# Reading the interface of a minibinder for purple acid phosphatase 27

A tryptophan sits on a strand of mostly greasy residues at this site on putative inactive purple acid phosphatase 27, a protein from flowering plants (Mesangiospermae). The binder is a 77-residue minibinder. Every structure and binding outcome here is computed, not measured.

Target sequence: MDEDLSSVDRSRTPWVIFIGHRPMYSSHGGILPNVDSNFVASVEPLLLNYQVDLVFFGHVHNYERTCAVYQGNCKGMPTTDKSGIDVYDNSNYTAPVHVIVGAGVFNLDNFPNKGEAWSLSRVSEFGYGKVHATRTDMLVQFVNSSSMEIRDQFRIVKGAPANKSLSLII

Starting binder: RLLVEIERSDGDVPLRIRLLDDDDDDDDDDDDALFEILIAISAPATLTVHAHDDSLTVEFAFDPDDDDPVRVRVADI

The two are predicted to dock like this:
Amino acid sequence: MDEDLSSVDRSRTPWVIFIGHRPMYSSHGGILPNVDSNFVASVEPLLLNYQVDLVFFGHVHNYERTCAVYQGNCKGMPTTDKSGIDVYDNSNYTAPVHVIVGAGVFNLDNFPNKGEAWSLSRVSEFGYGKVHATRTDMLVQFVNSSSMEIRDQFRIVKGAPANKSLSLII
Amino acid sequence: RLLVEIERSDGDVPLRIRLLDDDDDDDDDDDDALFEILIAISAPATLTVHAHDDSLTVEFAFDPDDDDPVRVRVADI
């Protein structure tokens, strides 16, 4: 992963997404460990360093979306537009946005009563993830697979390619 | 037209999904994708990719079975 990301030219590749199995942030902790602390310690810094925009995880059978989060702290909060859609401005990158989207087909995992500060959206329904991307706008949707209704959505936006993409490669 | 590139080195597969301009076919413009999405995948997942004039749509779901690596399905416009 580190070698693959270090060569990315962000002027040609505005969007970098990581897809992994076990989430780094999950409100469904329960008794069983859903977070691999060794994986988080080795990988989360790389996600930040290479300015990964979006991270998808499975394993936990629900949908959950975070703030732009690093080491348990919101580094960036989205702003909500008039339609109620959260918008993350990655022209001023702070941290990756994490999404659990493990609610494919089996069963659903619930959420505890208490929410974590980094947890902004929680949906316990069967569904799938959908990304619509232009060069500057990435709309992410969680779609209920039975109704085909959008149950959560958010945008990550960034400006035109800039000279600062060179600093990501170094 | 859509170009999908799969690289494998240690079980992780960086997936490059490029949107190309279909109207500039007689130049060196084959190098000039409109943009690229890079996806670093380390879990079994199925991706369905759709290309449009100036956008890409990727639908994804994790495969809960034990199994196989990333599956990518391309749907032409």
């Amino acid at each position: 992963m580190d070698e693959d990301l270090s060569s990315v030219d962000r002027s040609r590749t505005p969007w970098v997404i990581f897809i992994g199995h076990r989430p780094m942030y999950s409100s469904h902790g329960g008794i069983l460990p859903n977070v691999d602390s060794n994986f988080v310690a080795s990988v989360e810094p790389l996600l930040l360093n290479y300015q990964v925009d979006l991270v998808f995880f499975g394993h936990v059978h629900n949908y959950e979306r975070t703030c732009a989060v690093y080491q348990g702290n919101c580094k960036g909060m989205p702003t909500t537009d008039k339609s109620g859609i959260d918008v993350y401005d990655n022209s001023n990158y702070t941290a990756p946005v994490h999404v659990i989207v493990g609610a494919g087909v089996f069963n659903l995992d619930n959420f505890p009563n208490k929410g974590e500060a980094w947890s902004l959206s929680r949906v316990s329904e069967f569904g799938y993830g959908k990304v619509h991307a232009t060069r500057t706008d990435m709309l992410v949707q969680f779609v209920n697979s039975s109704s085909m209704e959008i149950r959560d959505q958010f945008r990550i936006v960034k400006g035109a390619p800039a000279n600062k993409s060179l600093s990501l490669i170094i | 037209r859509l170009l999908v590139e799969i690289e494998r080195s240690d079980g992780d597969v960086p997936l490059r999904i490029r949107l190309l301009d279909d109207d500039d076919d007689d130049d060196d413009d084959d190098d000039d994708a409109l943009f690229e999405i890079l996806i670093a995948i380390s879990a079994p997942a199925t991706l369905t990719v759709h290309a449009h004039d100036d956008s890409l749509t990727v639908e994804f779901a994790f495969d809960p079975d034990d199994d196989d690596p990333v599956r990518v399905r391309v749907a032409d416009i």

Each round applies swaps to the running best, initially the starting binder, and compares the two. Swapped residues always belong to the binder.

## Round 1

How would you summarise the effect of E59→D + F60→W on binding? On the binder's fifth strand, E59 lies against target Y128 and K130, while F60 meets target F56 and V101 and pairs its backbone with target G129.

Predicted binding is reduced, and the starting binder stays. No reliable placement emerges. The larger tryptophan may crowd its neighbours, though the swaps are not separated here.

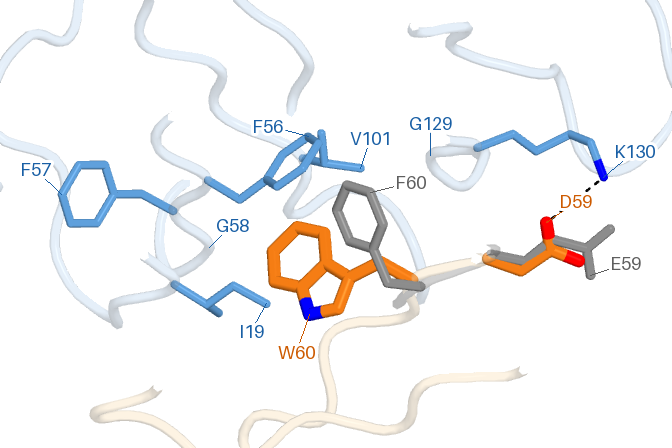
F60→W + E59→D near target F56, V101 and K130, with old side chains gray, new ones orange and target residues blue. Only one of the repeated predictions is pictured each time, with dashes for its possible hydrogen bonds; the discussion ignores those that don't recur across predictions.

## Round 2

Is complex formation favoured or disfavoured by L20→Y + F35→L? L20, on the second strand, has no lasting target contact. F35, on the third, touches target P14, W15, A133, T134 and R135.

Favoured, in the model, and both swaps carry forward. Y20 makes no lasting contact either, and L35 keeps only target T134 and R135. Backbone hydrogen bonds to target R12 and R135 also disappear, so the contacts do not explain the gain.

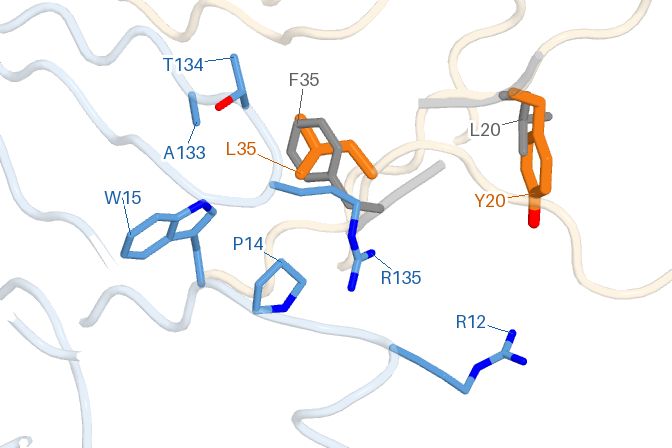
F35→L + L20→Y, with target P14, W15, T134 and R135.

## Round 3

What does E36→D + I39→F + S55→H do to the strength of the complex? On the third strand, E36 hydrogen-bonds to target T13 and I39 rests on target I17 and I19. Loop residue S55 touches target T134.

It is predicted to weaken it greatly, and the swaps are dropped. The binder finds no convincing pose. A shorter acid may lack reach, or either new ring may be too bulky.

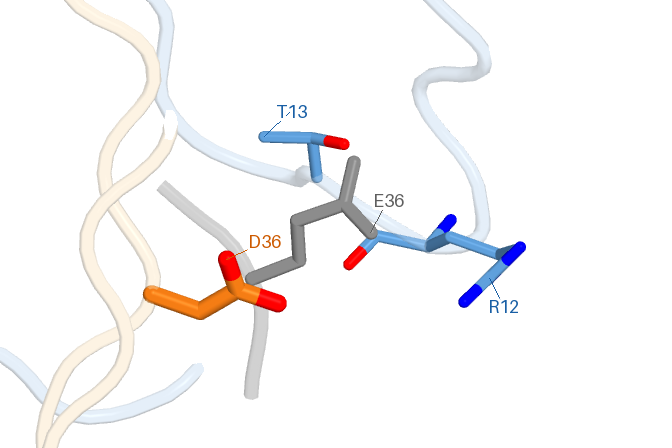
E36→D beside target R12 and T13.

## Round 4

Is the E36→T + H52→F variant a weaker or stronger partner? E36 hydrogen-bonds to target T13, and H52, in a loop, only grazes target H132.

Much weaker, the prediction suggests, so the running best stands. T36 touches target T13 without the hydrogen bond, F52 makes no stable contact, and binder S55 leaves target T134. Losing glutamate's reach and charge may matter, but these small contact changes hardly explain so large a fall.

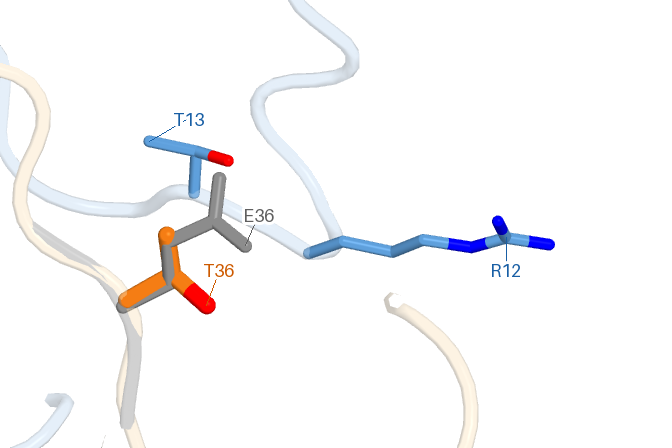
E36→T beside target R12 and T13.

## Round 5

Would L56→V + V58→I + F60→I make binding worse or better? These fifth-strand residues pair their backbones with target A133, V131 and G129, respectively, and F60 also contacts target F56 and V101.

Neither, by prediction, and the swaps are not kept. All three backbone pairings survive. I60 trades target V101 for I19, and binder F62 regains a contact with target F56. Valine and isoleucine suit strands, which probably helps preserve the arrangement.

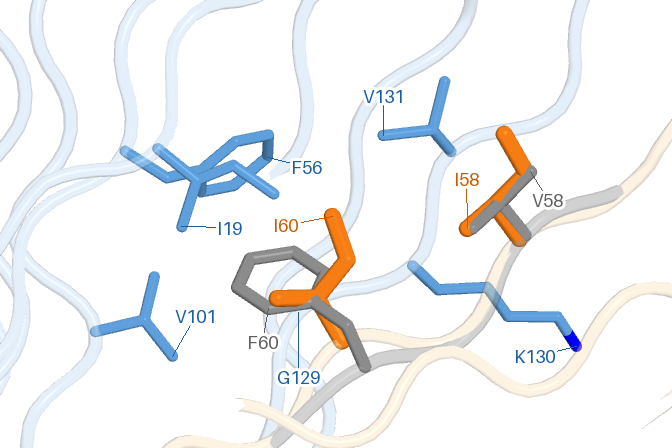
F60→I + V58→I, with target I19, F56, G129 and V131.

## Round 6

What is the binding consequence of E59→D + F60→I? E59 lies along target Y128 and K130, and F60 against target F56 and V101.

Predicted binding is essentially unaltered, and the running best remains. D59 adds a salt bridge to target K130, while I60 again meets target I19 and F56. Since aspartate is tolerated here, tryptophan becomes the likelier cause of the loss in round 1.

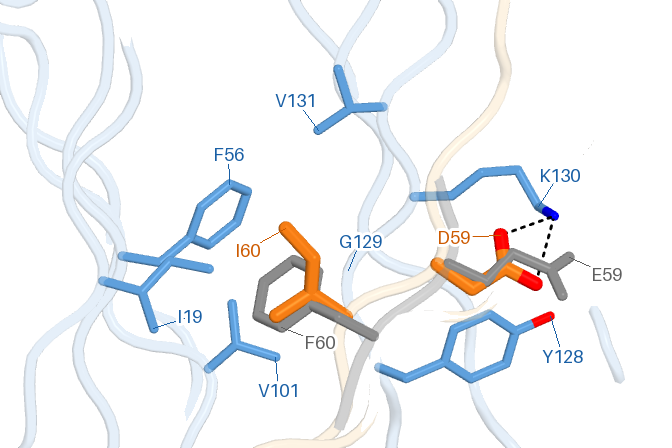
F60→I + E59→D, with target I19, F56, Y128 and K130.

## Round 7

Does L35→Y + S42→D + V58→A favour or disfavour the complex? L35 touches target T134 and R135. Loop residue S42 makes a backbone hydrogen bond with target I19, as V58 does with target V131.

The model strongly disfavours it, and nothing is kept. No dependable pose remains. Alanine could loosen the strand, aspartate could bring charge near a greasy surface, or tyrosine could fit poorly.

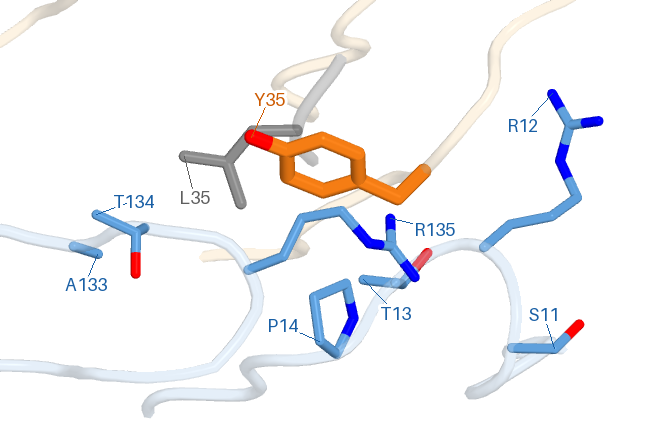
L35→Y laid onto the earlier design's pose, near target P14, T134 and R135.

## Round 8

How does I37→Y + V58→I + F62→A affect the strength of the complex? I37 sits by target W15, and V58 pairs with target V131. F62, on the fifth strand, nestles among target I19, F57, G58 and V101.

It weakens it sharply in the prediction, and the variant is set aside. The binder cannot be placed with confidence. I58 was tolerated in round 5, so suspicion falls on tyrosine's bulk or the hydrophobic space that alanine would leave empty.

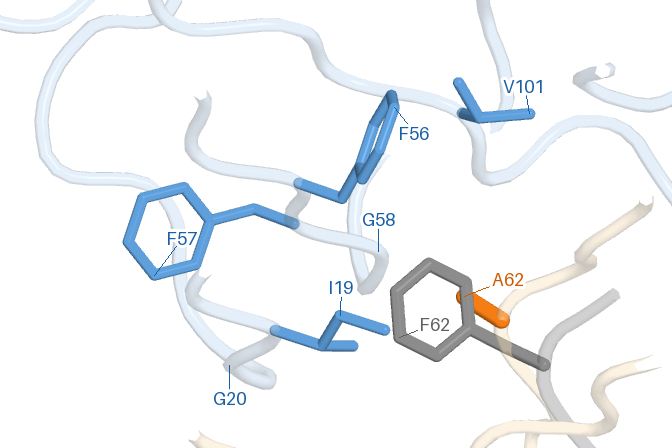
F62→A among target I19, F56, F57, G58 and V101.

## Round 9

Does E36→Q + A40→I + T57→Y make a weaker or stronger partner? E36 hydrogen-bonds to target T13, and A40 pairs its backbone with target I17 and I19. T57, on the fifth strand, touches target K130 and hydrogen-bonds to target H132.

Far weaker, it appears from the model, and the swaps are discarded. There is no trustworthy pose to inspect. The lost charge, isoleucine's branching close to the backbone or the loss of threonine's hydrogen bond could each contribute.

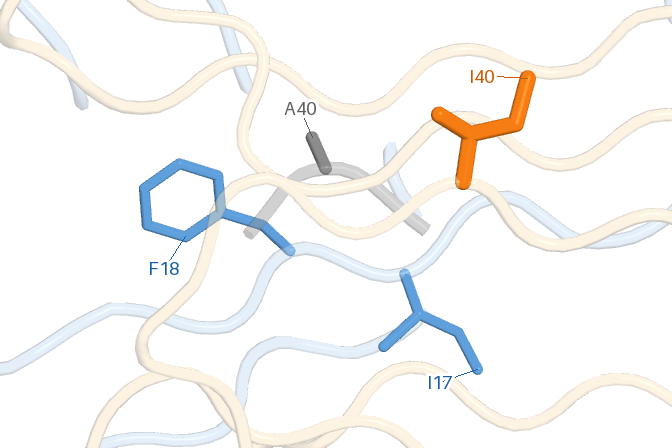
A40→I laid onto the earlier design's pose, beside target I17 and F18.

## Round 10

Hypothetically, would E36→L + F62→H + P64→W make this binder worse or better? E36 contacts target T13, F62 sits among target I19, F57, G58 and V101, and loop residue P64 touches target F106.

Worse, as computed, so the running best holds. The binder shifts. L36 meets target V8 and V16, and W64 spreads over target H21, H59, H61, V105 and F106. However, H62 retains only target G58, and binder L35 and I37 lose their packing. The new contacts apparently fail to repay the lost hydrophobic fit.

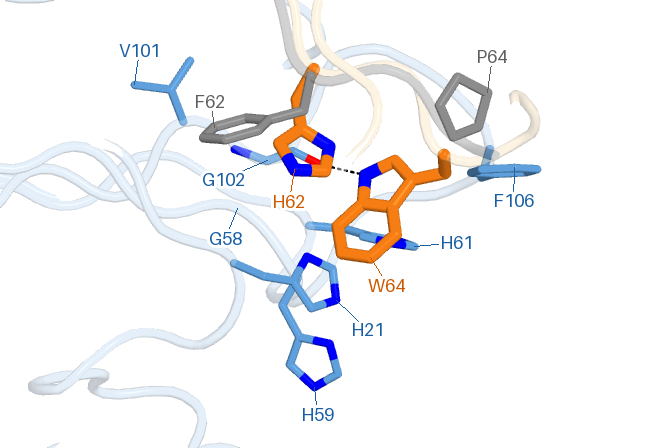
F62→H + P64→W, with target H21, G58, H59, H61 and F106.

## Round 11

How would you sum up binding after P14→L + A40→M + F60→I? P14, on the second strand, touches target D4. A40 offers backbone bonds to target I17 and I19, and F60 contacts target F56 and V101.

Predicted binding is enhanced, and all three swaps carry forward. L14 stays on target D4, and I60 meets target I19 and F56. M40 keeps its backbone bonds and reaches target M1, D4, L5 and F18. Its long, flexible side chain plausibly helps by covering more surface, though no variant isolates it.

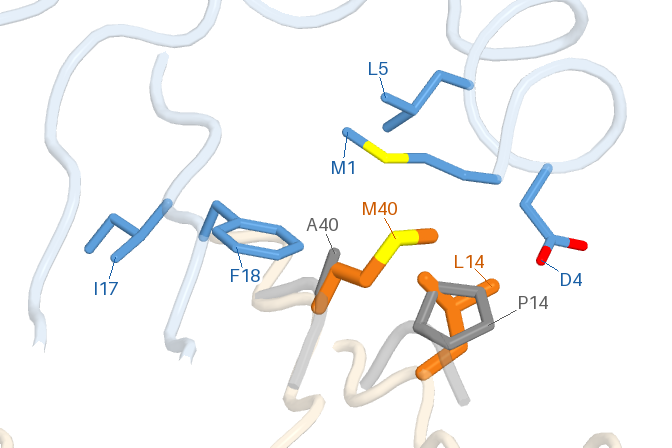
A40→M + P14→L, with target M1, D4, L5 and F18.

## Round 12

Is complex formation favoured or disfavoured by I39→V + I77→Q? I39 lies on target I17 and I19, while the terminal I77 has no regular contact.

Heavily disfavoured, in the prediction, and neither swap stays. The binder moves, leaving V39 against target V131 and Q77 just brushing target D4. With phenylalanine also part of a large loss in round 3, position 39 may need isoleucine's particular shape, although neither round tests it alone.

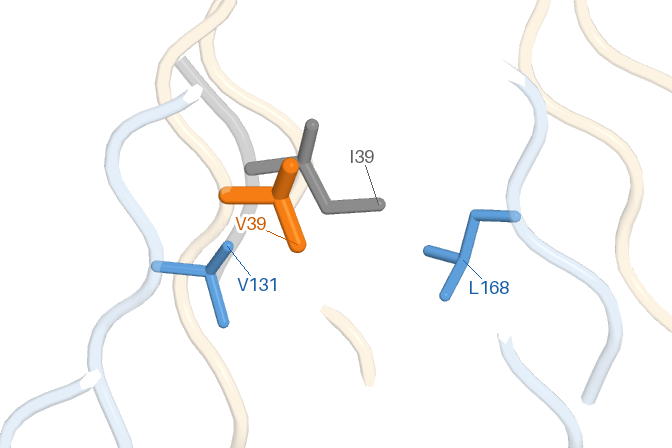
I39→V with target V131 and L168, the old binder laid onto the new pose.

## Round 13

What does L14→H + A33→D + F62→M do to the complex? L14 touches target D4, loop residue A33 skims target R135, and F62 contacts target I19, F56, F57, G58 and V101.

Nothing notable is predicted, and the running best is unchanged. H14 hydrogen-bonds to target D4, and D33 forms a salt bridge with target R12. M62 keeps target I19, F57 and G58. The polar gains may offset lost packing, or methionine may simply be an adequate greasy substitute.

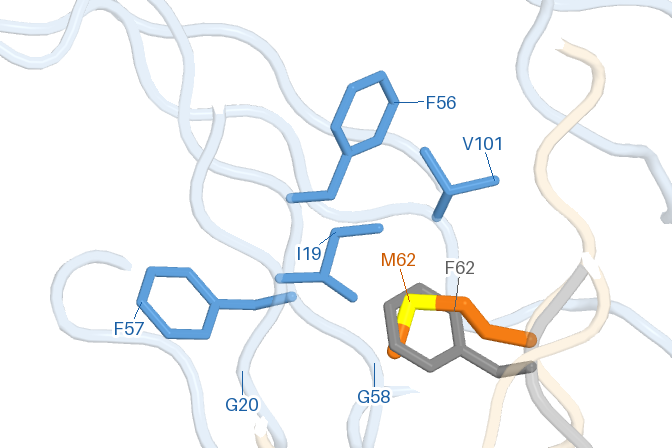
F62→M among target I19, F56, F57, G58 and V101.

## Round 14

Is the I37→V + P64→L variant a weaker or stronger partner? I37 rests against target W15, and P64 against target F106.

Apparently neither, by computation, and it is not adopted. V37 still reaches target W15, while L64 adds target V105 alongside F106. Both positions seem to accept modest hydrophobic changes.

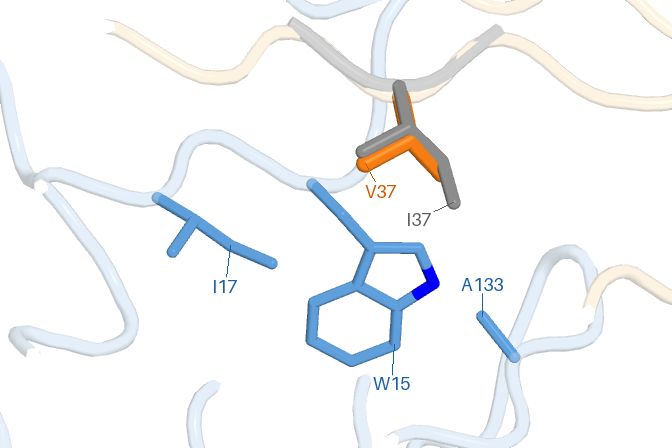
I37→V near target W15, I17 and A133.

## Round 15

Would L2→M + L56→V + D66→P worsen or improve binding? L2, on the first strand, has no persistent contact. L56 pairs with target A133, and loop residue D66 lightly touches target H21.

Improve it, the model predicts, and all three swaps carry forward. V56 keeps the pairing, while M2 and P66 make no lasting contact. Binder E36 leaves target T13 for target P14 and a backbone bond with target W15, so the T13 hydrogen bond looks dispensable. The benefit may be indirect, perhaps through a steadier strand or stiffer loop.

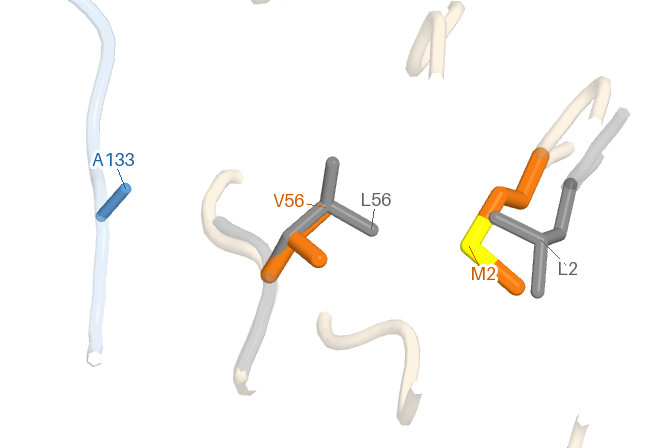
L56→V + L2→M, with target A133.

## Round 16

What is the consequence of D24→L + E59→D for binding? D24 lies in a loop with no consistent target contact, and E59 touches target Y128.

Predicted binding is about the same, and the swaps are left out. L24 gains no partner. D59 bridges to target K130, while binder L38 and M40 lose some packing. As in round 6, the salt bridge brings no evident net gain.

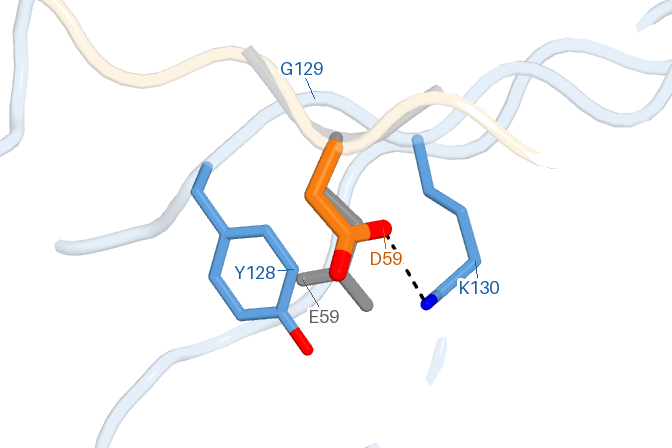
E59→D beside target Y128, G129 and K130.

## What this target wants

The overall best comes from round 15 and carries L2→M + P14→L + L20→Y + F35→L + A40→M + L56→V + F60→I + D66→P. Its interface is confidently modelled, and it is predicted to bind far better than the starting binder.

Final binder: RMLVEIERSDGDVLLRIRLYDDDDDDDDDDDDALLEILIMISAPATLTVHAHDDSVTVEIAFDPDPDDPVRVRVADI

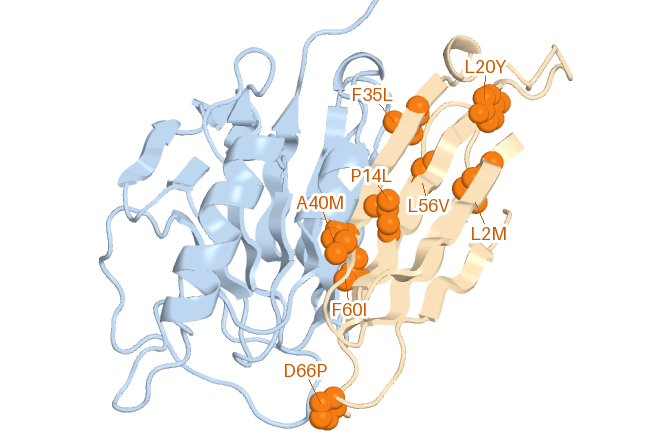
The whole final complex, with the target pale blue, the binder pale orange and side chains that differ from the start as orange spheres.

The predictions favour two binder strands held by backbone hydrogen bonds. Binder positions 36, 38, 40 and 42 pair with target W15, I17 and I19, while binder positions 56, 58 and 60 pair with target A133, V131 and G129.

The favoured binder side chains are mostly hydrophobic: leucine at 35, isoleucine or valine at 37, isoleucine at 39 and 60, flexible methionine at 40, and phenylalanine or perhaps methionine at 62. Target I19 is central, touching binder I39, I41, L47, I60 and F62. Among polar binder residues, T57 hydrogen-bonds to target H132, and E36 ends in a salt bridge with target R12. Every round replacing E36 fares worse, though always with other swaps present.

With the same caveat, the predictions argue against new aromatic rings at binder positions 37, 39 and 57, tryptophan at 60, valine at 39, and small or polar residues at 62. Extra salt bridges show no clear modelled benefit, so preserving strand pairing and hydrophobic fit comes first.